# Nanobody design against a zinc finger CGNR domain protein

The target is a zinc finger CGNR domain-containing protein from Actinomycetes. Its site spans helices, strands and loops, mixing aromatic side chains with arginines and accessible backbone.

Target sequence: MTEDMCFHSHVDRLTDAAVALVNALTPGHAGGHPFEAPSGMALADAIVEALRRPDYATRPSLQDARLIAVCAAQARTVFEALEAGDTETAVGTVNRMLVDSDVRPCLYPASGGGHGLYFRGPDGSFGRSWAAGIAAGLAMAVDGDLGGRLGVCSAPLCDRVYLDASRSAHRRFCSTRCQSRVNSAARRRRRAEFARRPG

Starting nanobody: EVQLVESGGGLVQPGGSLRLSCAASGFTFRGYVMAWFRQAPGKEREFVAESPTSSGTNYGASVVGRFTMSRDDSKNTVYLQMNSLRAEDTAVYYCAAQKPSSFPLGYQYWGQGTLVTVSS

Co-folded model of the target and the binder:
């Protein structure tokens, strides 16, 4: 059940998309290994894979893909700033994203009655509409309860980002794989320390 | 394959009227958000009108009160009735479609466009 939650379900979906795009499109480290950002045709493919939704099956143009990559880099700055407790940088970056995307909030009739709040770009293109959606989603997340749940992986040699959906907001890793990697390294370190102890 | 084909463009005098059509094939029209956009020479493409899947029509501020969008889901066709035309309405008009989604509202399918020229 993904679309029938409370009014905050749009923020959750847009924030999840931002996480997926940052992790697929920005360079750094993932799971202990260098991660190179995709380029050219691989960039468009990475966007389709990251968004993995039936309603987004169409491949973006190279122009749209490049715009989305720029937005992913800006979104990474927001995650990094929030992780560092630098709210001023996070807010400034989100405000810049809102201006750059020329976001157009709209109320549309919803199935079942009433209206839903939607965000689009000014020219109807895939790229500008996603830029608007990411900017709006991050703005609402930073303004609301989700600001403290946006983070950067604490595992060594990993800088992938995450949204902590847990009740206690104690997530520190982008994945269970990175958590397992840290736990295994700590176990090996204790074994090595024990083996070196004087008898 | 999804295709959108616009027709009905042409030359018209200021104050005149013109009706555009957009025929869709390759999908069932019902269930899609349909829209019109336009692009004047040297300008960015701009929103004209959209018709969500269930009800209502939204219009761009520059055309509200003068343009009327309608759709006939049984014929997979949308229309744009343009009245009280002005020189500034001169543009290539594009039909667009997307499957409804919570986010974002990018239009996935676009037609080739039909030219509307408003001049005396």
């Amino acid at each position: 059940m993904t679309e029938d939650m409370c009014f905050h379900s749009h923020v959750d979906r847009l924030t999840d998309a931002a996480v997926a795009l940052v992790n697929a499109l920005t360079p750094g480290h993932a799971g202990g290994h260098p991660f190179e950002a995709p380029s050219g045709m691989a960039l468009a493919d990475a966007i389709v894979e990251a968004l993995r939704r039936p309603d987004y099956a169409t491949r973006p143009s190279l122009q749209d893909a490049r715009l989305i990559a720029v937005c992913a880099a800006q979104a990474r700055t927001v995650f990094e700033a929030l992780e560092a407790g630098d709210t001023e940088t996070a807010v400034g970056t989100v405000n810049r994203m809102l201006v750059d995307s020329d976001v157009r909030p709209c109320l549309y009739p919803a199935s079942g009655g009433g209206h839903g709040l939607y965000f689009r770009g000014p020219d109807g293109s895939f790229g500008r509409s996603w830029a608007a959606g990411i900017a709006a989603g991050l703005a609402m997340a930073v303004d609301g309860d989700l600001g403290g749940r946006l983070g950067v992986c604490s595992a060594p040699l990993c800088d992938r980002v995450y949204l902590d959906a847990s009740r206690s907001a104690h997530r520190r890793f982008c994945s269970t794989r990175c958590q397992s990697r840290v736990n295994s390294a700590a176990r090996r370190r204790r074994r090595a320390e024990f083996a070196r102890r004087p008898g | 394959e999804v295709q959108l084909v616009e027709s009905g463009g042409g030359l018209v005098q200021p104050g005149g009227s013109l009706r555009l059509s957009c025929a869709a094939s390759g999908f069932t029209f019902r269930g899609y958000v349909m829209a019109w956009f336009r692009q004047a020479p040297g300008k960015e493409r701009e929103f004209v009108a959209e018709s969500p899947t269930s009800s209502g029509t939204n219009y761009g501020a520059s055309v509200v009160g003068r343009f009327t969008m309608s759709r006939d889901d049984s014929k997979n066709t949308v229309y744009l009735q343009m009245n009280s035309l002005r020189a500034e309405d001169t543009a290539v008009y594009y039909c667009a479609a997307q499957k409804p989604s919570s986010f974002p509202l990018g239009y996935q399918y676009w037609g080739q466009g039909t030219l509307v020229t408003v001049s005396s």

All structures and binding outcomes here come from computation, not experiment.

The starting binder's framework meets the target's D123–G124 loop through F37, R45 and W110, while its E44 forms a salt bridge with target R128. In CDR2, E50 hydrogen-bonds to target Y108. In CDR3, F103 lies against target R13 and L14. Each variant is compared with the baseline, the best design up to that point.

## 1. S55N and S101R

Combining S55N in CDR2 with S101R in CDR3 ranks far worse. Binder S55 only grazes target P109, and S101 grazes target Y56 and Y118. The variant cannot be placed reliably, so neither substitution can be singled out.

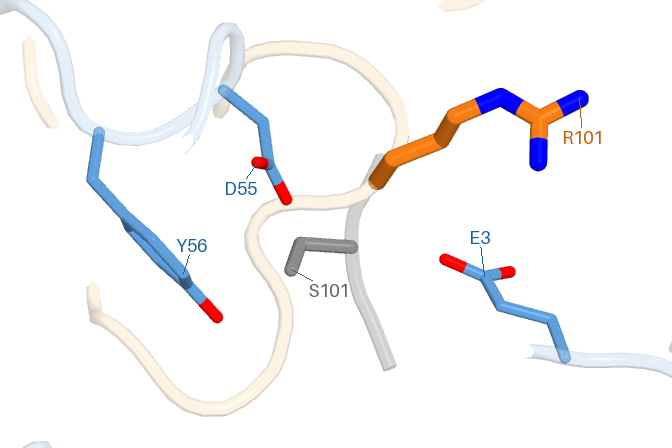
S101R overlaid on the earlier pose, with the old side chain gray, the new one orange, and target E3, D55 and Y56 blue. Throughout, dashed lines are the polar contacts of just the one model drawn; only those that persist from model to model count as bonds in the text.

## 2. G56F and P104Y

With G56F in CDR2 and P104Y in CDR3, predicted affinity is higher, and both enter the baseline. Proline rests on target W130, whereas tyrosine lies against target R53, whose flat guanidinium group suits an aromatic partner. Binder position 56 makes no lasting contact before or after. Binder E50 also gains a salt bridge with target R120, so the benefit may be partly indirect.

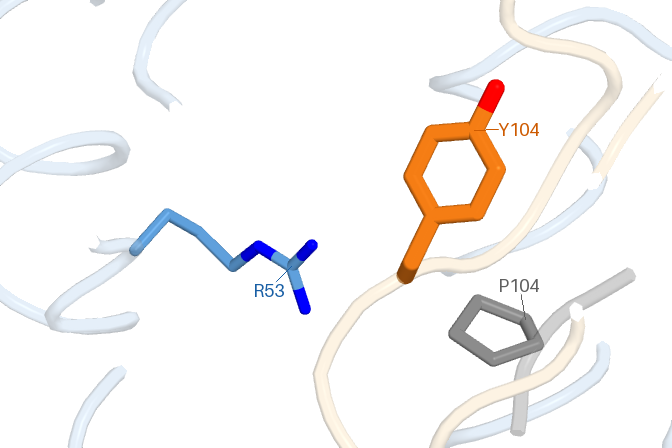
P104Y beside target R53, with the old binder overlaid on the new pose.

## 3. S102Q and F103W

The CDR3 pair S102Q and F103W ranks far worse. Both original residues touch target R13, and F103 also meets target R53. No dependable pose emerges for the variant, perhaps because two enlarged neighbours crowd this surface.

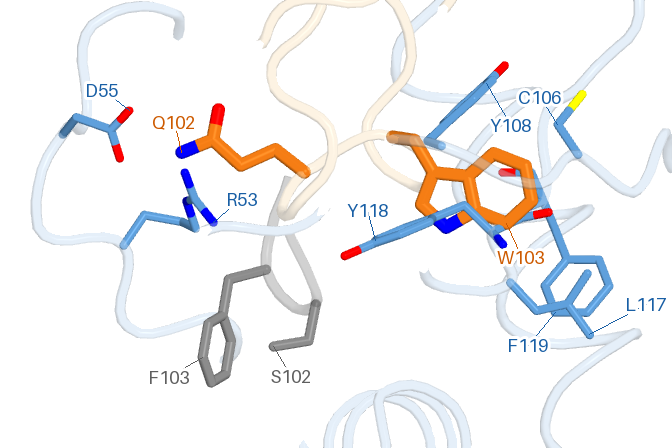
S102Q and F103W overlaid on the earlier pose, near target R53, Y108 and Y118.

## 4. L105A

L105A in CDR3 ranks about the same and is not kept. Leucine packs against target S129 and W130, while alanine makes a backbone hydrogen bond to target T58 in a shifted pose. Binder V33 and P100 gain packing with target P109, but binder F37 leaves the target's D123–G124 loop and binder E44 loses its salt bridge. Gains and losses appear to cancel.

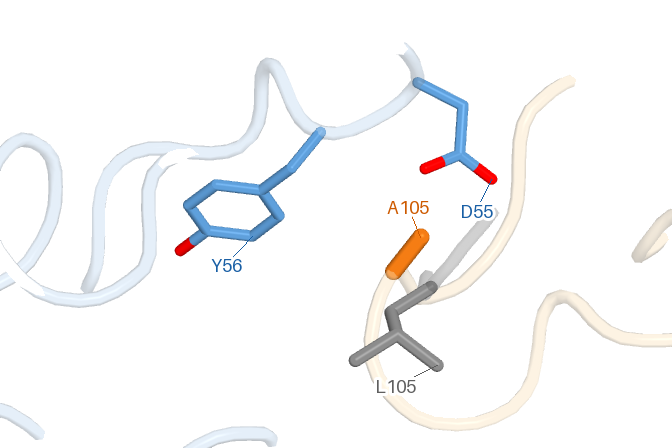
L105A near target D55 and Y56, with the old binder overlaid on the new pose.

## 5. S102G

S102G leaves predicted affinity essentially unchanged, and the baseline stands. Serine sits against target R13, while glycine only skims target H10, R13 and Y118. The serine side chain seems to contribute little in this pose.

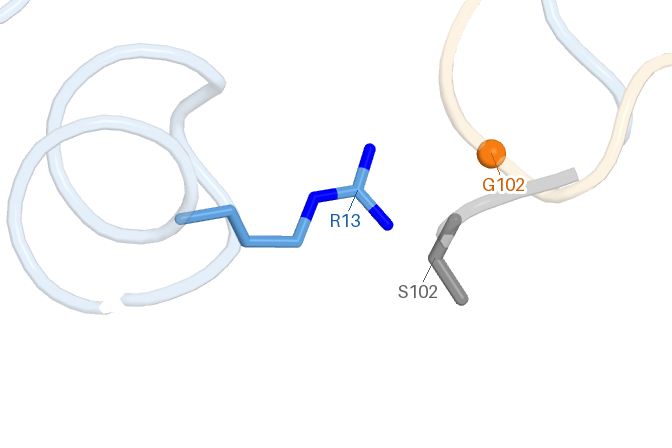
S102G beside target R13, with the old binder overlaid on the new pose.

## 6. Q98W and G106N

Introducing Q98W and G106N into CDR3 makes predicted affinity much lower. The original residues make only glancing contacts. In a shifted pose, tryptophan packs against target Y108 and R120, and asparagine against target F126. These added contacts do not explain the loss, though extra bulk or the removal of a flexible glycine could strain the loop.

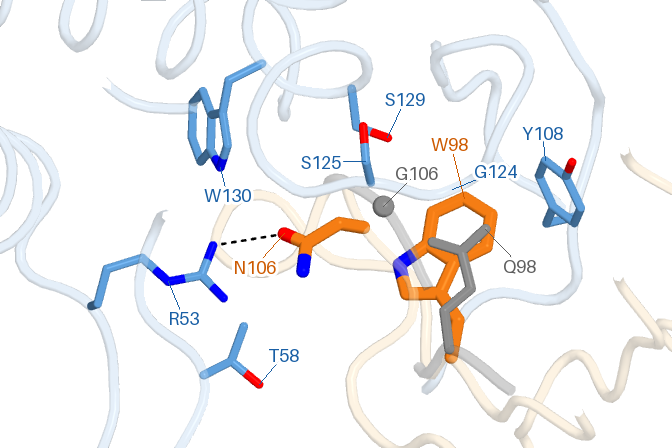
Q98W and G106N among target residues including Y108, G124, S125 and S129.

## 7. Y59S and Y104D

The variant carrying Y59S in CDR2 and Y104D in CDR3 ranks far worse. Aspartate replaces tyrosine's packing against target R53 with salt bridges to target R13 and R53, and touches target W130. However, the pose shifts, costing the binder its F37 packing and E44 salt bridge.

Variant 4 tolerates those same losses, so they are unlikely to be the whole cause. Burying a charge may be costly, or binder Y59, which has no stable target contact, may support the nanobody's own structure.

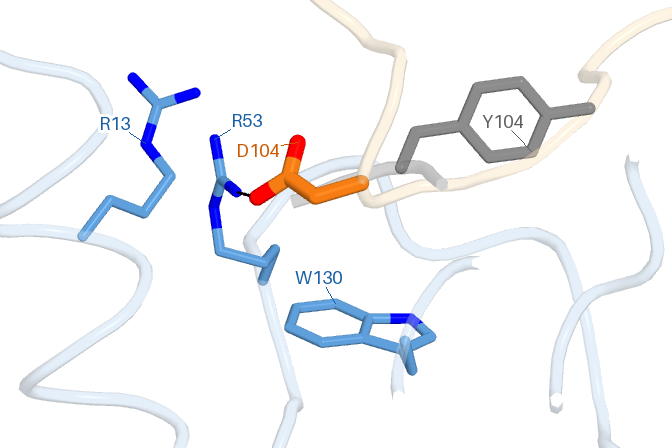
Y104D with target R13, R53 and W130.

## 8. N58D

Predicted affinity is much lower with N58D in CDR2. The asparagine has no consistent target contact, yet a negatively charged residue of similar size leaves the binder without a reliable pose. The contacts offer no explanation.

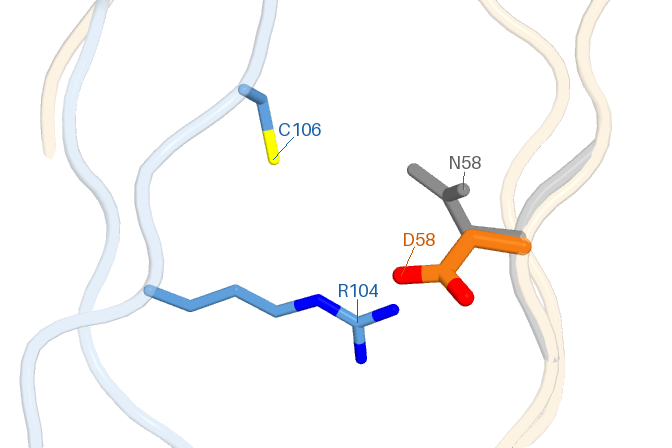
N58D overlaid on the earlier pose, near target R104 and C106.

## 9. P100K and Y107R

Together, P100K and Y107R in CDR3 rank far worse. Binder P100 has no lasting target contact, while Y107 rests on target G124 and shares a backbone hydrogen bond with it. The variant's placement is uncertain. Losing proline's rigidity or adding positive charges near an arginine-rich site could be responsible.

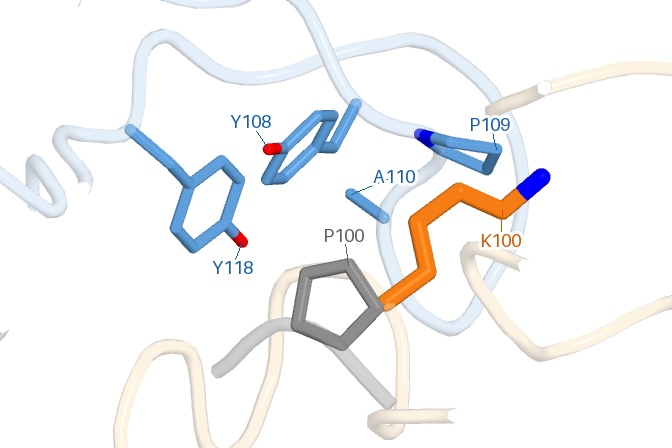
P100K overlaid on the earlier pose, near target Y108, P109 and Y118.

## 10. S102N and Y107Q

Pairing S102N with Y107Q gives much lower predicted affinity. In the baseline these CDR3 positions touch target R13 and G124 respectively, but the variant has no trustworthy pose. Glutamine may be too polar to replace the tyrosine ring, although the two effects are not separated.

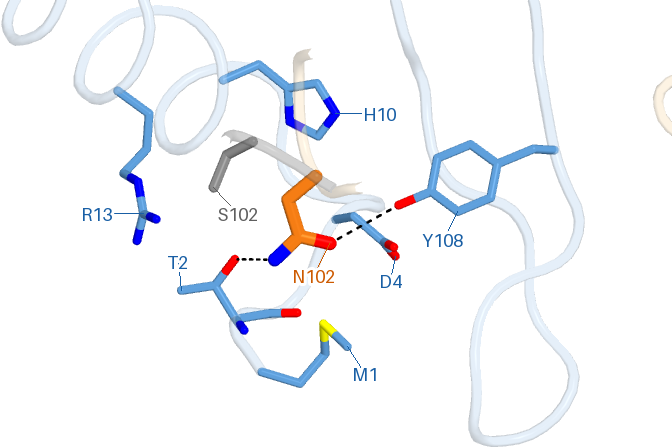
S102N with target residues including H10, R13 and Y108.

## 11. Y104V

Y104V ranks roughly level with the baseline, so tyrosine stays. Valine gives up the packing against target R53 and only brushes that residue and target D55, Y56 and Y118. The ring's contact with arginine therefore seems dispensable, which cautions against crediting it for variant 2.

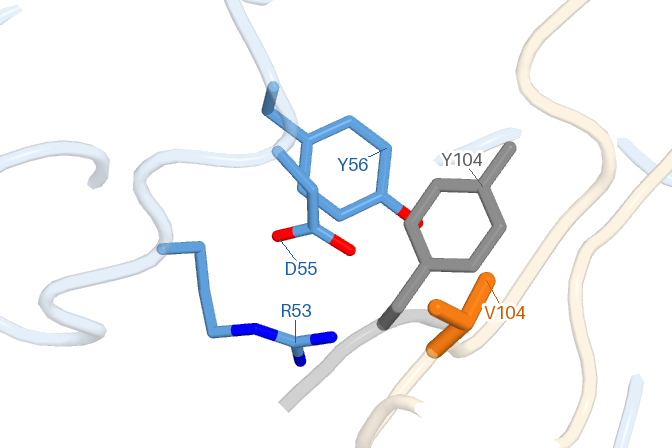
Y104V with target R53, D55 and Y56.

## 12. Y104W and L105M

Predicted affinity hardly moves with Y104W and L105M, and neither is retained. Tryptophan loses the contact with target R53 and merely grazes target D55 and Y56. Methionine, hydrophobic like leucine, preserves the packing against target S129 and W130.

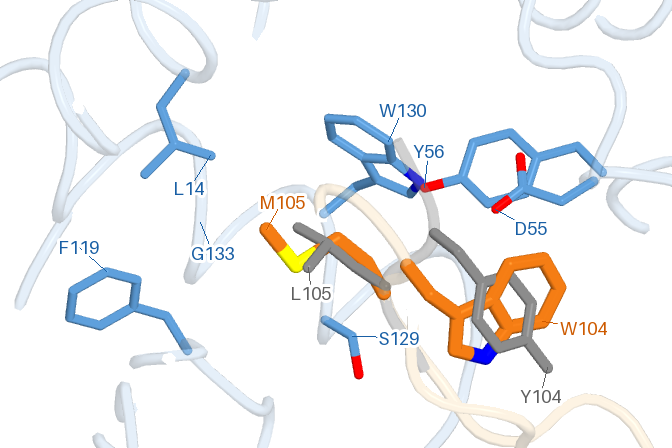
Y104W and L105M with target residues including D55, Y56, S129 and W130.

## 13. Y107M

Y107M ranks better and becomes the baseline. The backbone hydrogen bond to target G124 survives, although tyrosine's packing there is lost, and binder F103 gains contact with target L14. A flexible, nonpolar side chain may let CDR3 settle more comfortably. That would fit the poor results with arginine and glutamine here, though each came with a second substitution.

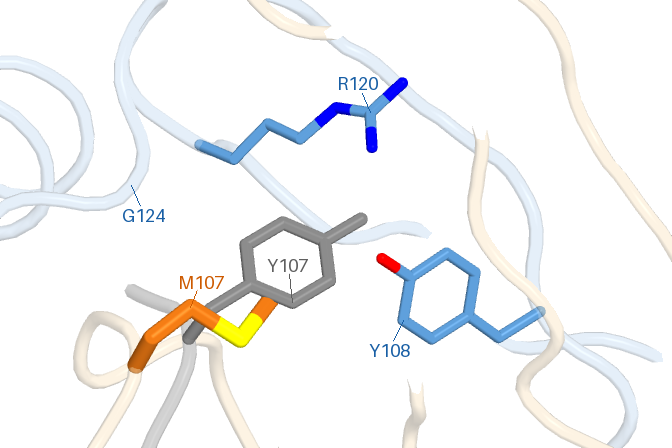
Y107M with target Y108, R120 and G124.

## 14. P52F and L105A

P52F in CDR2 plus L105A in CDR3 gives higher predicted affinity, and both are carried forward. The pose shifts: phenylalanine meets target P109 where proline met target Y108, and alanine sits against target Y56 and F126 instead of leucine's partner, W130.

Binder F56 now packs against target L107 and Y108, and binder S101 makes a backbone hydrogen bond to target R53. Meanwhile, binder F47 leaves target R120, and binder F103 leaves target R13 and L14. Since L105A alone is neutral on an earlier baseline, the aromatic packing from CDR2 is a plausible contributor, but the substitutions may cooperate.

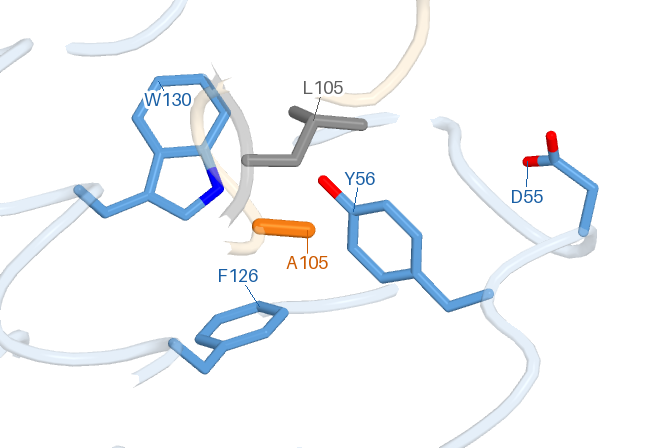
L105A with target D55, Y56, F126 and W130.

## 15. F52L and S102Y

With F52L and S102Y, the design ranks far worse. It adopts a different pose, in which leucine lacks the ring's contact with target P109 and only skims target C106 and L107. Tyrosine trades serine's hydrogen bond to target R53 for packing against target M5, H10 and L117, plus a backbone hydrogen bond to H10. These new contacts apparently cannot replace the previous arrangement.

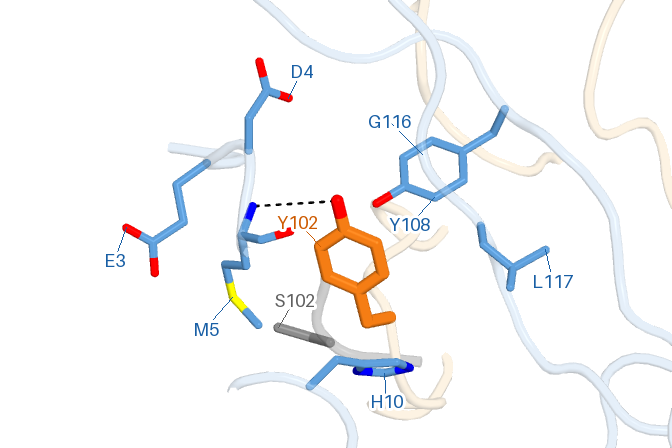
S102Y near target M5, H10 and L117, with the old binder overlaid on the new pose.

## 16. S102F

On its own, S102F sends predicted affinity much lower. Phenylalanine cannot reproduce serine's hydrogen bond to target R53 and instead lies against target H10 and L14 in a different pose. A large ring here is enough to harm the ranking, suggesting that tyrosine contributes to the loss in variant 15.

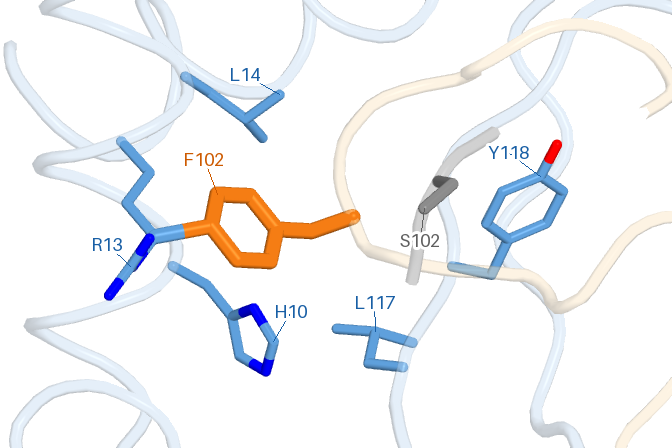
S102F near target H10, R13 and L14, with the old binder overlaid on the new pose.

## 17. S55R and S102N

S55R in CDR2 with S102N in CDR3 ranks better, and both are kept. Binder position 55 has no persistent target contact in either form. At binder position 102, serine's hydrogen bond to target R53 gives way to asparagine's bond to target D55 and packing against target Y56.

The contacts point to the small polar amide, but a longer-range effect of arginine cannot be excluded. S102N also appears in the much poorer variant 10, so its value probably depends on the pose and accompanying substitutions.

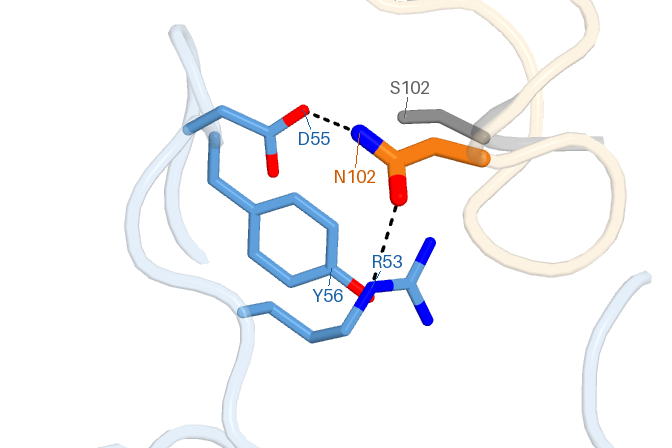
S102N with target R53, D55 and Y56.

## The resulting design

Variant 17 is the best overall, ranking far better than the start with a confidently predicted interface. It carries P52F, S55R, G56F, S102N, P104Y, L105A and Y107M.

Final nanobody: EVQLVESGGGLVQPGGSLRLSCAASGFTFRGYVMAWFRQAPGKEREFVAESFTSRFTNYGASVVGRFTMSRDDSKNTVYLQMNSLRAEDTAVYYCAAQKPSNFYAGMQYWGQGTLVTVSS

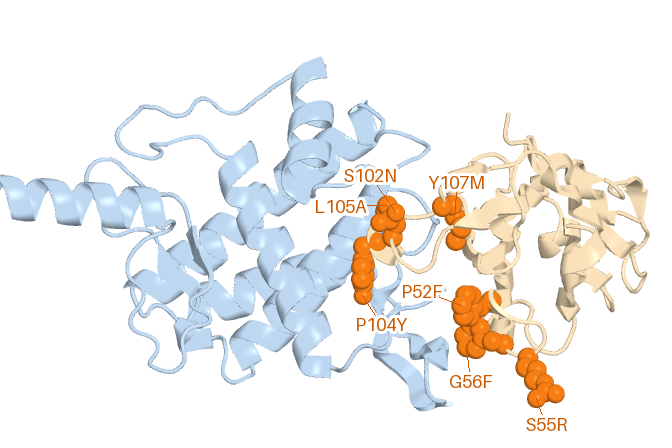
The final complex, with the target pale blue, the binder pale orange, and side chains that differ from the start as orange spheres.

## What this target wants from a binder

The predictions favor aromatic packing across the target's strands. Binder F52 and F56 together cover target L107–P109, while binder F103 meets target Y108 and Y118–R120. Beside them, the binder's acidic E50 bonds to target Y108 and R120.

In the final model, binder Y104 nestles among target H10, L14, Y118, F119, W130 and G133, with hydrogen bonds to H10, F119 and W130. Tyrosine appears well suited to this setting, although an earlier pose tolerates valine or tryptophan. Nearby, the favored binder residues are a compact polar one at 102, a small nonpolar one at 105 alongside F52, and methionine at 107, whose backbone bonds to target G124. The framework holds the same region as at the start, with F37, R45 and W110 on the target's D123–G124 loop and E44 paired with target R128.

The predictions disfavor a large ring at binder position 102 and aspartate at 58. Less certainly, because the evidence comes from paired substitutions, they disfavor new charges in CDR3 and extra bulk at binder positions 98, 103 and 106. New contacts alone are a poor guide, since several variants gain them while moving the binder and rank far worse.